A nanobody against the DnaA N-terminal domain-containing protein from Oceanobacillus

The starting design is a 119-residue nanobody (VHH) that sits against a mostly helical surface of the DnaA N-terminal domain-containing protein from Oceanobacillus, using all three CDRs and one face of its framework. Every structure and binding outcome here is computed rather than measured. Residues are numbered sequentially along each chain, not by an antibody scheme.

Target sequence: MDVEQLWSEVLERIQQRIQKASYDTWFKNTKAVEMKDNLLIIETANEFQRDWLENRYKEQVEELLYVLTGERLKASFTIGEKMMMTSSTTEAHSQTKYIDVSDLLKKIENLERRVSELEKK

Starting design: QVQLVESGGGLVQAGGSLRLSCAASGSISSIPYMGWYRQAPGKQRELVAAILSGGRTIYADSVKGRFTISRDNAKNTVYLQMNSLKPGDTAVYYCNLQGKSSSPEDEYWGQGTQVTVSS

Here is the predicted structure of the unmutated complex.
């Protein structure tokens, strides 16, 4: 079962368990992009989505992966566009590093945008 | 058992403001997620804004800069300050609270409050 099919099976099970509005908010636009060393990498659209999936749904996702595959797989949630740009240098070995870097970059980008707006005025 | 009481909706002219409130009562030990959704006629329910217990927030692009979400943990209450309202903000607004568990029974929805923005 390839990673796209596996993730589709997980999503089907989750969709049956939670309300449609919650599914649409947290899971509908996610996709599995690779499996490496028993780690399934799932791309999310933003930091809030990644953080919430990590805090509330990671354990349920890993349980479903075990039900579907018989293997103790881990899940990692990433932000697609930024993580794709740095994925080769961030094969880092810590989930906390991914989260911290993404959060910091977002804050920096927001501050830079606000400074630019102030300079125009 | 958790009960949600929404208030603050109503009719307002374009450019006006409303403040929505949603208070939770009952057996509430931890609510890491509080949020607001809205549903306009013929559309799907969509996220408007959400706030985590650590303070991280998210806003729909259509309301960013105009709406502010906040929470009062002592009162188990979430607020949505809605400024510069537009006719496109007309919808039923629902509060949504989620506990630590990913169990369906640890997710709560309000009954909805109508917001109508005219001319």
């Amino acid at each position: 079962m390839d990673v796209e099919q596996l993730w589709s099976e997980v999503l089907e099970r989750i969709q049956q368990r939670i309300q449609k509005a919650s599914y649409d908010t947290w899971f509908k636009n996610t996709k599995a992009v690779e499996m490496k060393d028993n780690l399934l990498i799932i791309e999310t659209a933003n930091e809030f989505q990644r953080d919430w999936l990590e805090n509330r749904y990671k354990e349920q996702v890993e349980e479903l992966l075990y039900v579907l595959t018989g293997e103790r797989l881990k899940a990692s949630f990433t932000i697609g566009e930024k993580m794709m740009m740095t994925s080769s240098t961030t094969e880092a070995h810590s989930q906390t590093k991914y989260i911290d870097v993404s959060d910091l970059l977002k804050k920096i980008e927001n501050l830079e945008r606000r400074v630019s707006e102030l300079e125009k005025k | 058992q958790v009960q949600l009481v929404e208030s603050g909706g109503g009719l307002v002219q374009a450019g006006g403001s409303l403040r929505l409130s949603c208070a939770a009562s009952g057996s509430i030990s931890s609510i890491p997620y509080m949020g607001w959704y809205r549903q306009a006629p013929g559309k799907q329910r969509e996220l408007v804004a959400a706030i985590l217990s650590g303070g991280r927030t998210i806003y729909a692009d259509s309301v960013k800069g105009r709406f502010t979400i906040s929470r009062d943990n002592a009162k188990n209450t979430v607020y949505l300050q809605m400024n510069s309202l537009k006719p496109g903000d007309t919808a039923v607004y629902y509060c949504n609270l989620q506990g630590k568990s990913s169990s369906p029974e640890d997710e709560y929805w309000g009954q909805g409050t109508q917001v109508t923005v005219s001319s």

Binder Tyr33 in CDR1 lies against three aromatic target residues, Trp26, Phe48 and Trp52. Binder Pro32 also meets target Trp52, binder Ala50 and Ile58 meet target Phe48, and binder Leu52 touches both. Each chain has an Arg56. The binder's forms salt bridges with target Glu47 and Asp51, while the target's hydrogen-bonds to CDR3 through Gln98 and the backbone of Gly99, Ser101 and Asp106. Framework residues, including Tyr37, Leu47 and Trp109, cover the target around Gln19, Ala21 and Thr25.

1. Tyr33→His is predicted to weaken binding sharply relative to the starting design. Tyrosine rests against target Trp26, Phe48 and Trp52, whereas the mutant cannot be placed on the target with confidence. Histidine keeps a ring, but a smaller and more polar one, which probably suits these hydrophobic neighbours poorly.

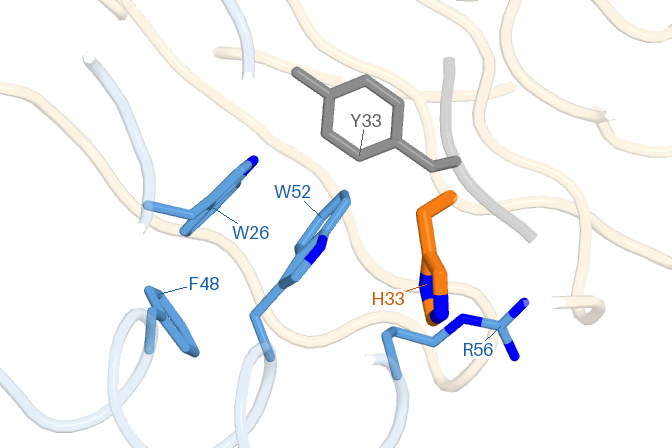
Binder Tyr33→His beside target Trp26, Phe48, Trp52 and Arg56, with the old side chain in gray, the new one in orange and target residues in blue. Each close-up shows one of several predicted models, with close polar atoms joined by dashes; the discussion ignores those that don't recur across predictions.

2. After Tyr33→Lys, the binder is expected to bind far more loosely, and it has no reliable pose. The likely cost is twofold: the target's aromatic cluster loses a flat ring to lean on, and it receives a charge that is expensive to bury. The starting design remains the running best.

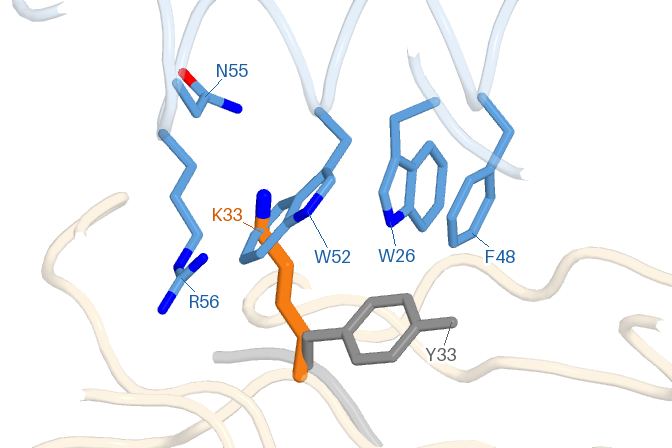
Binder Tyr33→Lys, overlaid on the earlier pose, with target Trp26, Phe48, Trp52, Asn55 and Arg56.

3. Predicted affinity for the Tyr33→Phe mutant goes up. Phenylalanine meets target Trp26, Phe48 and Trp52 just as tyrosine does, so the contacts alone do not explain the gain. Only the hydroxyl is gone, and together with the histidine and lysine results this suggests that the site prefers a ring with no polar group to strip of water. Phe33 is carried forward.

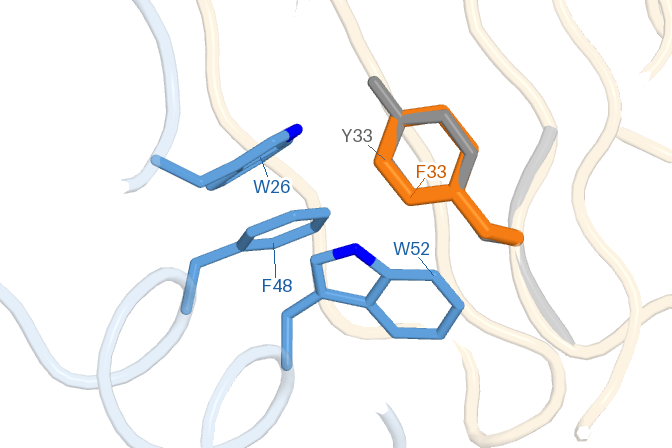
Binder Tyr33→Phe among target Trp26, Phe48 and Trp52, with the old binder overlaid on the new pose.

4. Against the running best, Pro32→Arg + Phe33→Lys is computed to be far worse. Both original residues touch target Trp52, and the phenylalanine also reaches target Trp26 and Phe48. With two positive side chains in their place, no dependable binding arrangement emerges. The lysine could be enough to cause this, given mutant 2, so the arginine's own effect is unknown.

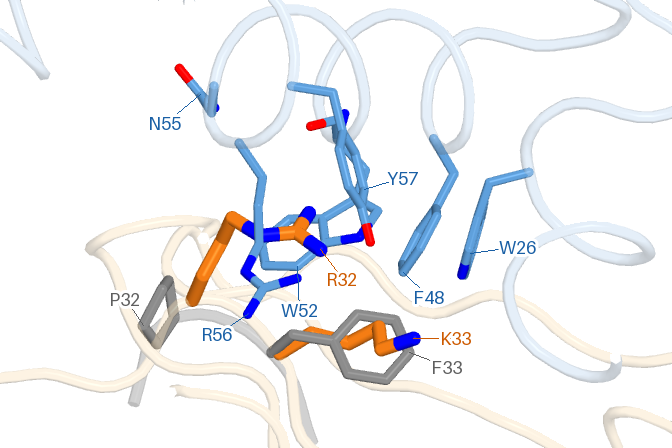
Binder Pro32→Arg + Phe33→Lys, overlaid on the earlier pose, with target Trp26, Phe48, Trp52 and nearby residues.

5. Ser30→Arg + Gln98→Arg greatly weakens predicted binding. Binder Ser30 has no steady partner, but Gln98 lies against target Trp52 and Arg56 and hydrogen-bonds to the latter. The mutant's placement is uncertain. An arginine at binder position 98 might repel target Arg56, although the effects of the two mutations cannot be separated.

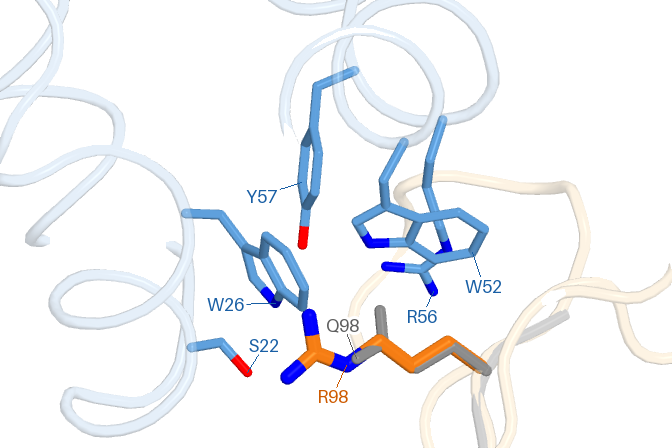
The binder's Gln98→Arg mutation, overlaid on the earlier pose, with target Ser22, Trp26, Trp52, Arg56 and Tyr57.

6. With Ser30→Arg + Gly99→Asp, the binder is expected to bind much more loosely. Binder Gly99 normally offers a backbone hydrogen bond to target Arg56, and the mutant settles into no trustworthy pose. An acid near that arginine looks attractive, but replacing glycine also restricts the shapes the loop can take. Either that restriction or the new charge at binder position 30 could be responsible.

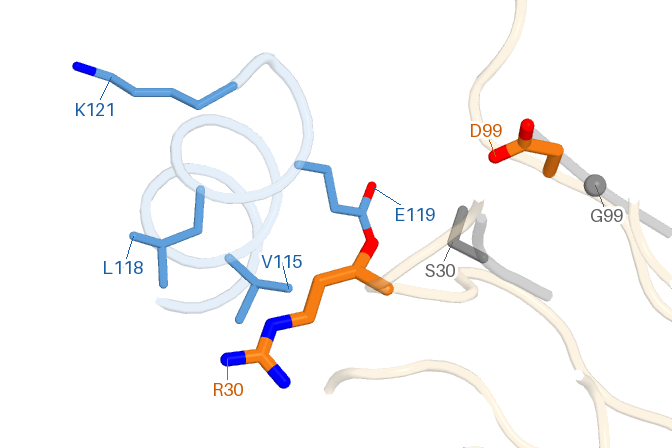
Binder Ser30→Arg + Gly99→Asp, drawn with target Val115, Leu118, Glu119 and Lys121.

7. Predicted affinity for the Pro32→Ala + Leu52→Phe mutant falls steeply. Binder Pro32 touches target Trp52, and binder Leu52 fits against target Phe48 and Trp52. The mutant's contacts cannot be read with confidence. Losing proline may loosen CDR1, and phenylalanine may be too bulky for the leucine's space, but neither mutation is tested alone.

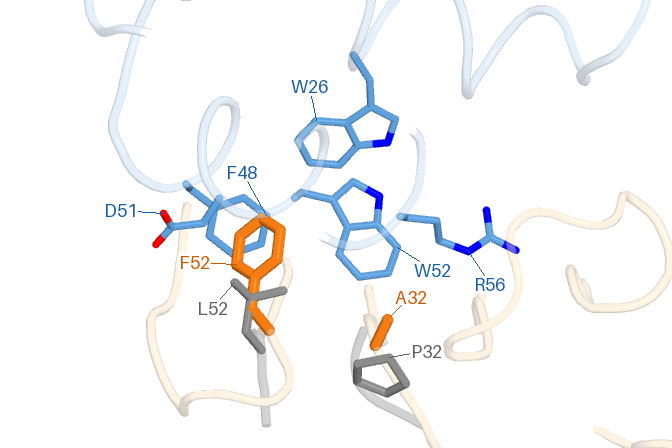
Binder Pro32→Ala + Leu52→Phe, overlaid on the earlier pose, with target Trp26, Phe48, Asp51, Trp52 and Arg56.

8. Compared with the running best, Gly99→Ala comes out far worse in the prediction. The glycine's backbone hydrogen bond to target Arg56 gives way to a glancing contact, and the pose shifts. Binder Ser101 loses its backbone bond to the same arginine, binder Ser102 stops resting on it, and binder Leu47 leaves target Thr25. So much disruption from one methyl group suggests that CDR3 needs the small size or backbone freedom of glycine here.

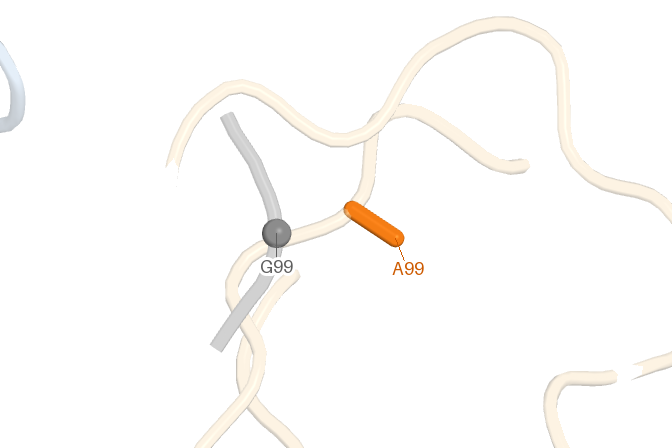
Binder Gly99→Ala, with no target residue close enough to be drawn.

9. Thr57→Ile weakens predicted binding. This CDR2 position only grazes target Phe48 with either side chain, so the added hydrophobic surface buys no real packing. The contacts do not explain the loss, and the running best still carries Tyr33→Phe alone.

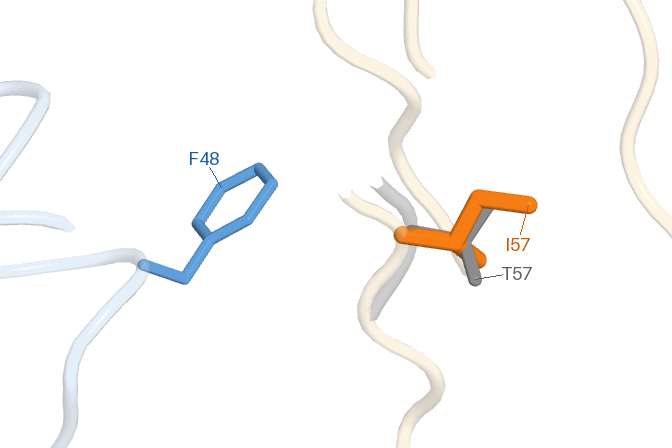
Binder Thr57→Ile near target Phe48, with the old binder overlaid on the new pose.

10. After Phe33→Leu + Gly99→Met, the binder is modelled as binding far more loosely, with no convincing pose. The mutations remove both the ring that meets target Trp26, Phe48 and Trp52 and the glycine that bonds to target Arg56. Since even alanine at binder position 99 is very costly, this mutant cannot show whether leucine would serve at position 33.

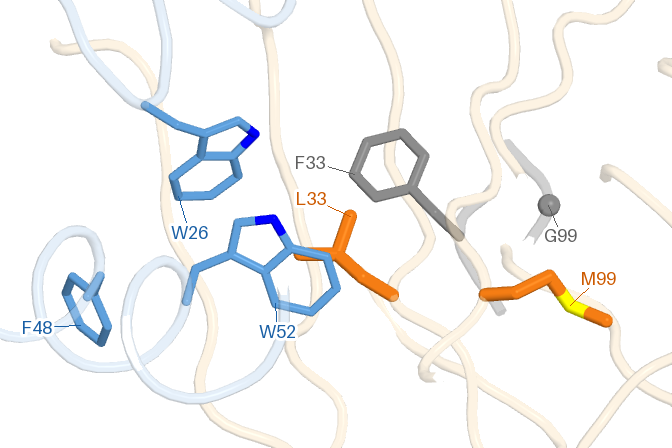
Binder Phe33→Leu + Gly99→Met with target Trp26, Phe48 and Trp52.

11. Predicted affinity for the Asp106→Gln mutant rises. The hydrogen bond to target Arg56 comes from the backbone and survives the change of side chain. The differences appear elsewhere: binder Tyr37 moves its hydrogen bond from target Thr25 to Trp26, and binder Glu107 comes to rest on target Gln19. Removing a negative charge near an arginine is not an obvious gain, so a small resettling of the interface may be the cause. Gln106 joins Phe33 in the running best.

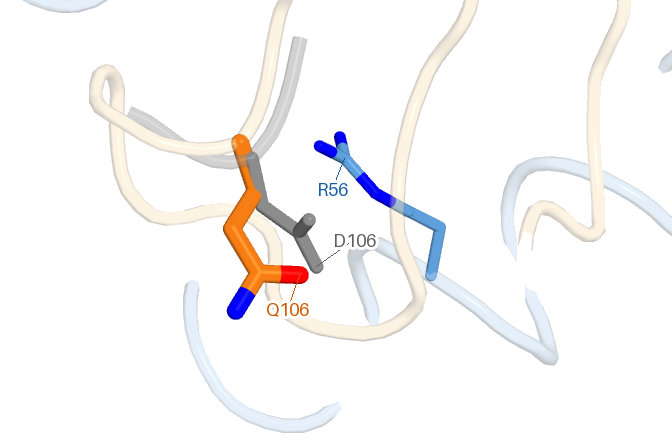
Binder Asp106→Gln beside target Arg56.

12. Set against the new running best, Lys100→Trp is computed to be worse. The lysine only brushes target Arg56, and the tryptophan does no more than brush target Asn55, Arg56 and Ser102, so its large ring apparently finds no pocket. Binder Tyr37 switches back from target Trp26 to Thr25, and binder Gln44 gains contact with target Lys20. Meanwhile binder Leu47 and Glu107 lose their packing on target Trp26 and Gln19 respectively, which may contribute to the decline.

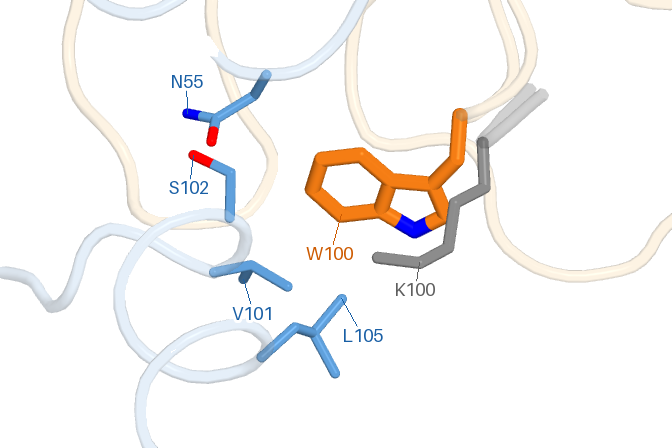
Binder Lys100→Trp with target Asn55, Val101, Ser102 and Leu105, the old binder overlaid on the new pose.

13. Arg56→His + Gly99→Trp is predicted to weaken binding severely. Binder Arg56 lies along target Glu47 and Phe48 and pairs with the charges of target Glu47 and Asp51, a role that a shorter, mostly neutral histidine is unlikely to fill. Tryptophan also puts great bulk where the glycine bonds to target Arg56. The mutant cannot be positioned reliably, and either mutation could contribute.

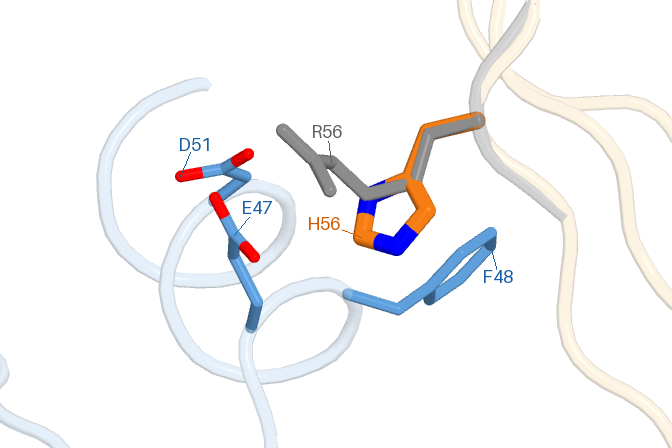
The binder's Arg56→His mutation, overlaid on the earlier pose, with target Glu47, Phe48 and Asp51.

14. After Gln98→Phe, the binder is expected to bind far more loosely than the running best. Glutamine touches target Trp52 and hydrogen-bonds to target Arg56, whereas the ring lies against target Trp52 and Tyr57 in a shifted pose. Binder Gly99 and Ser101 lose their backbone bonds to target Arg56, and binder Tyr37 trades target Trp26 for Thr25. In this sequence, the ring seems to fit only at the expense of the loop's grip on the arginine.

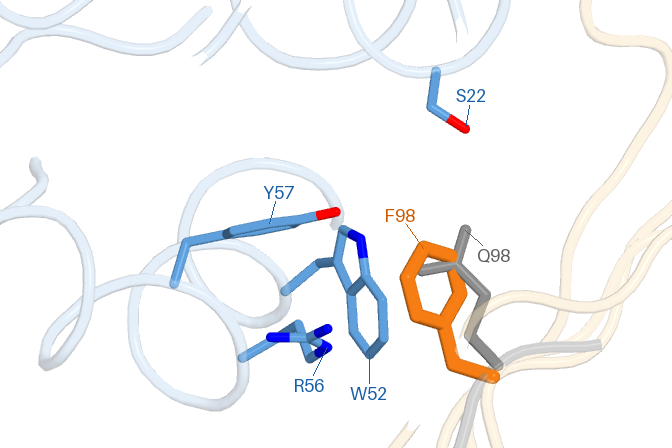
Binder Gln98→Phe with target Ser22, Trp52, Arg56 and Tyr57, the old binder overlaid on the new pose.

15. Predicted affinity for the Leu52→Gln + Arg56→Ser mutant goes down. Glutamine keeps the leucine's contacts with target Phe48 and Trp52 and adds a hydrogen bond to the Phe48 backbone. Serine hardly reaches target Phe48 and gives up the salt bridges to target Glu47 and Asp51. Target Trp26 also loses its contact with binder Leu47 and its bond to binder Tyr37, which turns to target Thr25. The missing salt bridges are a plausible cause, though a polar glutamine among aromatic rings may cost something too.

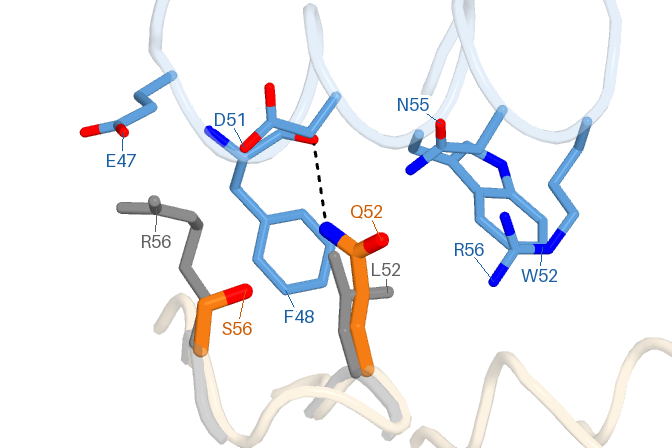
Binder Leu52→Gln + Arg56→Ser with target Glu47, Phe48, Asp51, Trp52 and nearby residues.

16. Relative to the running best, Gln98→Phe + Gln106→Asp is computed to be better. Binder Phe98 now lies against target Trp52 and Arg56, where it may make a cation–π interaction, and the backbone bonds from binder Gly99 and Ser101 survive. The hydrogen bonds from binder positions 98 and 106 to that arginine are lost, as is the packing of binder Ser102 on target Arg56 and Tyr57, while binder Tyr37 adds a bond to target Thr25. This mutant differs from mutant 14 only at position 106, so the two sites appear coupled: Gln106 is favored alongside Gln98, and Asp106 alongside Phe98. Aspartate's charge may help keep target Arg56 in place, but their contact is too faint to establish this. Both mutations are carried forward, restoring the original Asp106.

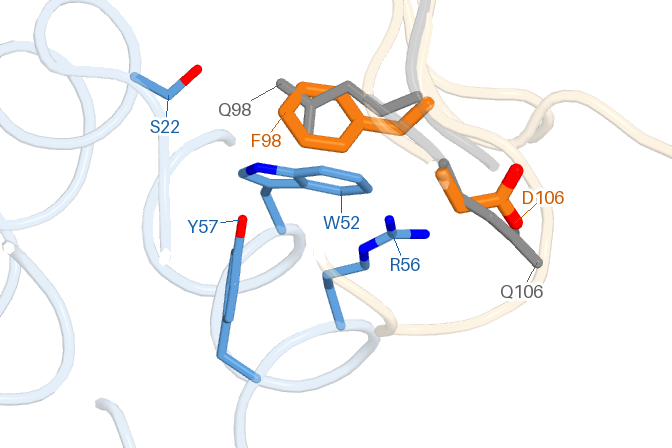
Binder Gln98→Phe + Gln106→Asp with target Ser22, Trp52, Arg56 and Tyr57, the old binder overlaid on the new pose.

17. Gly54→Asp + Phe98→Glu weakens predicted binding by a wide margin. Glutamate still touches target Trp52 and Arg56 and even forms a salt bridge with the latter, and binder Ser102 regains its contacts with target Arg56 and Tyr57. Binder position 54 has no steady partner before or after, yet nearby binder Arg56 stops packing on target Glu47 and Phe48 and moves away from the like charge of target Arg50. Burying a carboxylate beside tryptophan may cost more than the salt bridge returns, or losing glycine may distort CDR2.

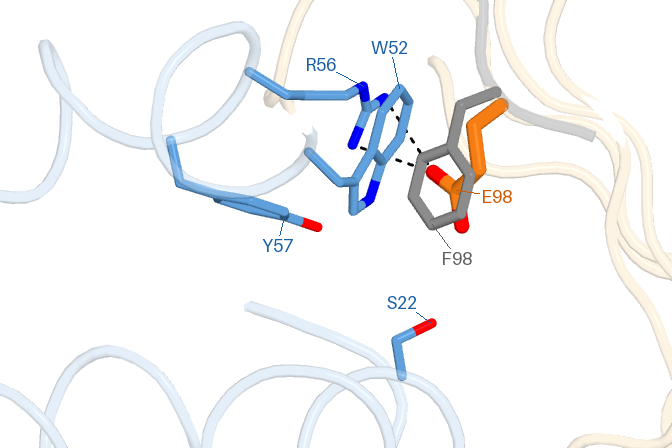
The binder's Phe98→Glu mutation with target Ser22, Trp52, Arg56 and Tyr57.

18. After Leu52→Ile, the binder is expected to bind more loosely. Leucine spans target Phe48 and Trp52, but isoleucine reaches only Phe48, and binder Trp109 also loses its contact with target Gln19. The two side chains are equal in size and similarly hydrophobic, so shape is the likely explanation, since isoleucine branches closer to the backbone. Leu52 is retained.

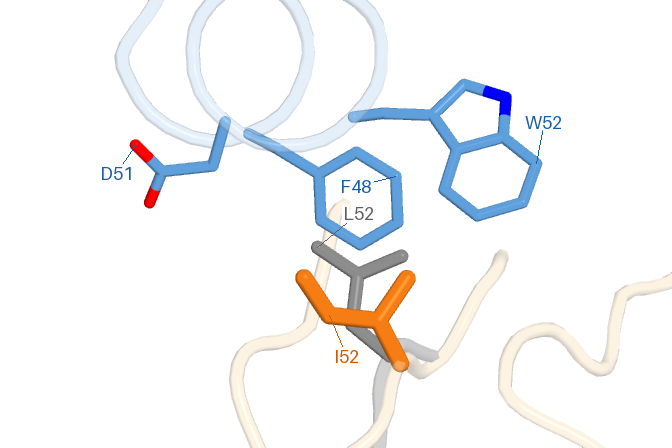
Binder Leu52→Ile with target Phe48, Asp51 and Trp52.

The best design overall is mutant 16, which differs from the start by Tyr33→Phe + Gln98→Phe. It is predicted to bind far better than the starting design, and its interface is modelled with confidence.

Final design: QVQLVESGGGLVQAGGSLRLSCAASGSISSIPFMGWYRQAPGKQRELVAAILSGGRTIYADSVKGRFTISRDNAKNTVYLQMNSLKPGDTAVYYCNLFGKSSSPEDEYWGQGTQVTVSS

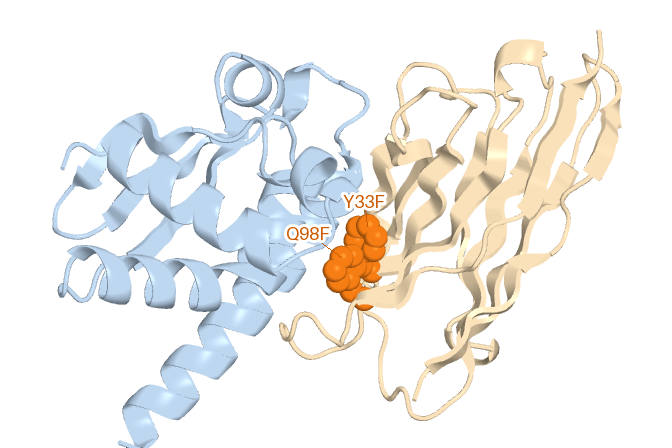
The whole final complex, with the target in pale blue, the binder in pale orange and the side chains from Tyr33→Phe and Gln98→Phe as orange spheres.

Against this target, the predictions favor a closely fitted nonpolar surface over its Trp26, Phe48 and Trp52. At binder position 33, phenylalanine does better than tyrosine and far better than histidine or lysine. At binder position 52, leucine reaches across the cluster where isoleucine falls short. Binder Pro32, Ala50 and Ile58 complete the patch, and the framework adds Tyr37, Arg45, Leu47 and Trp109, although none of these is tested alone. Binder Arg56 looks worth keeping for its salt bridges to target Glu47 and Asp51, with the caveat that it is only ever replaced in double mutants.

The predictions also favor a CDR3 whose backbone holds target Arg56 through Gly99 and Ser101. Binder positions 98 and 106 are best chosen together, with phenylalanine and aspartate the leading pair among those tried. They argue against replacing Gly99, putting polar or charged side chains into the aromatic cluster, and adding hydrophobic bulk at binder positions 57 and 100, which only skim the target.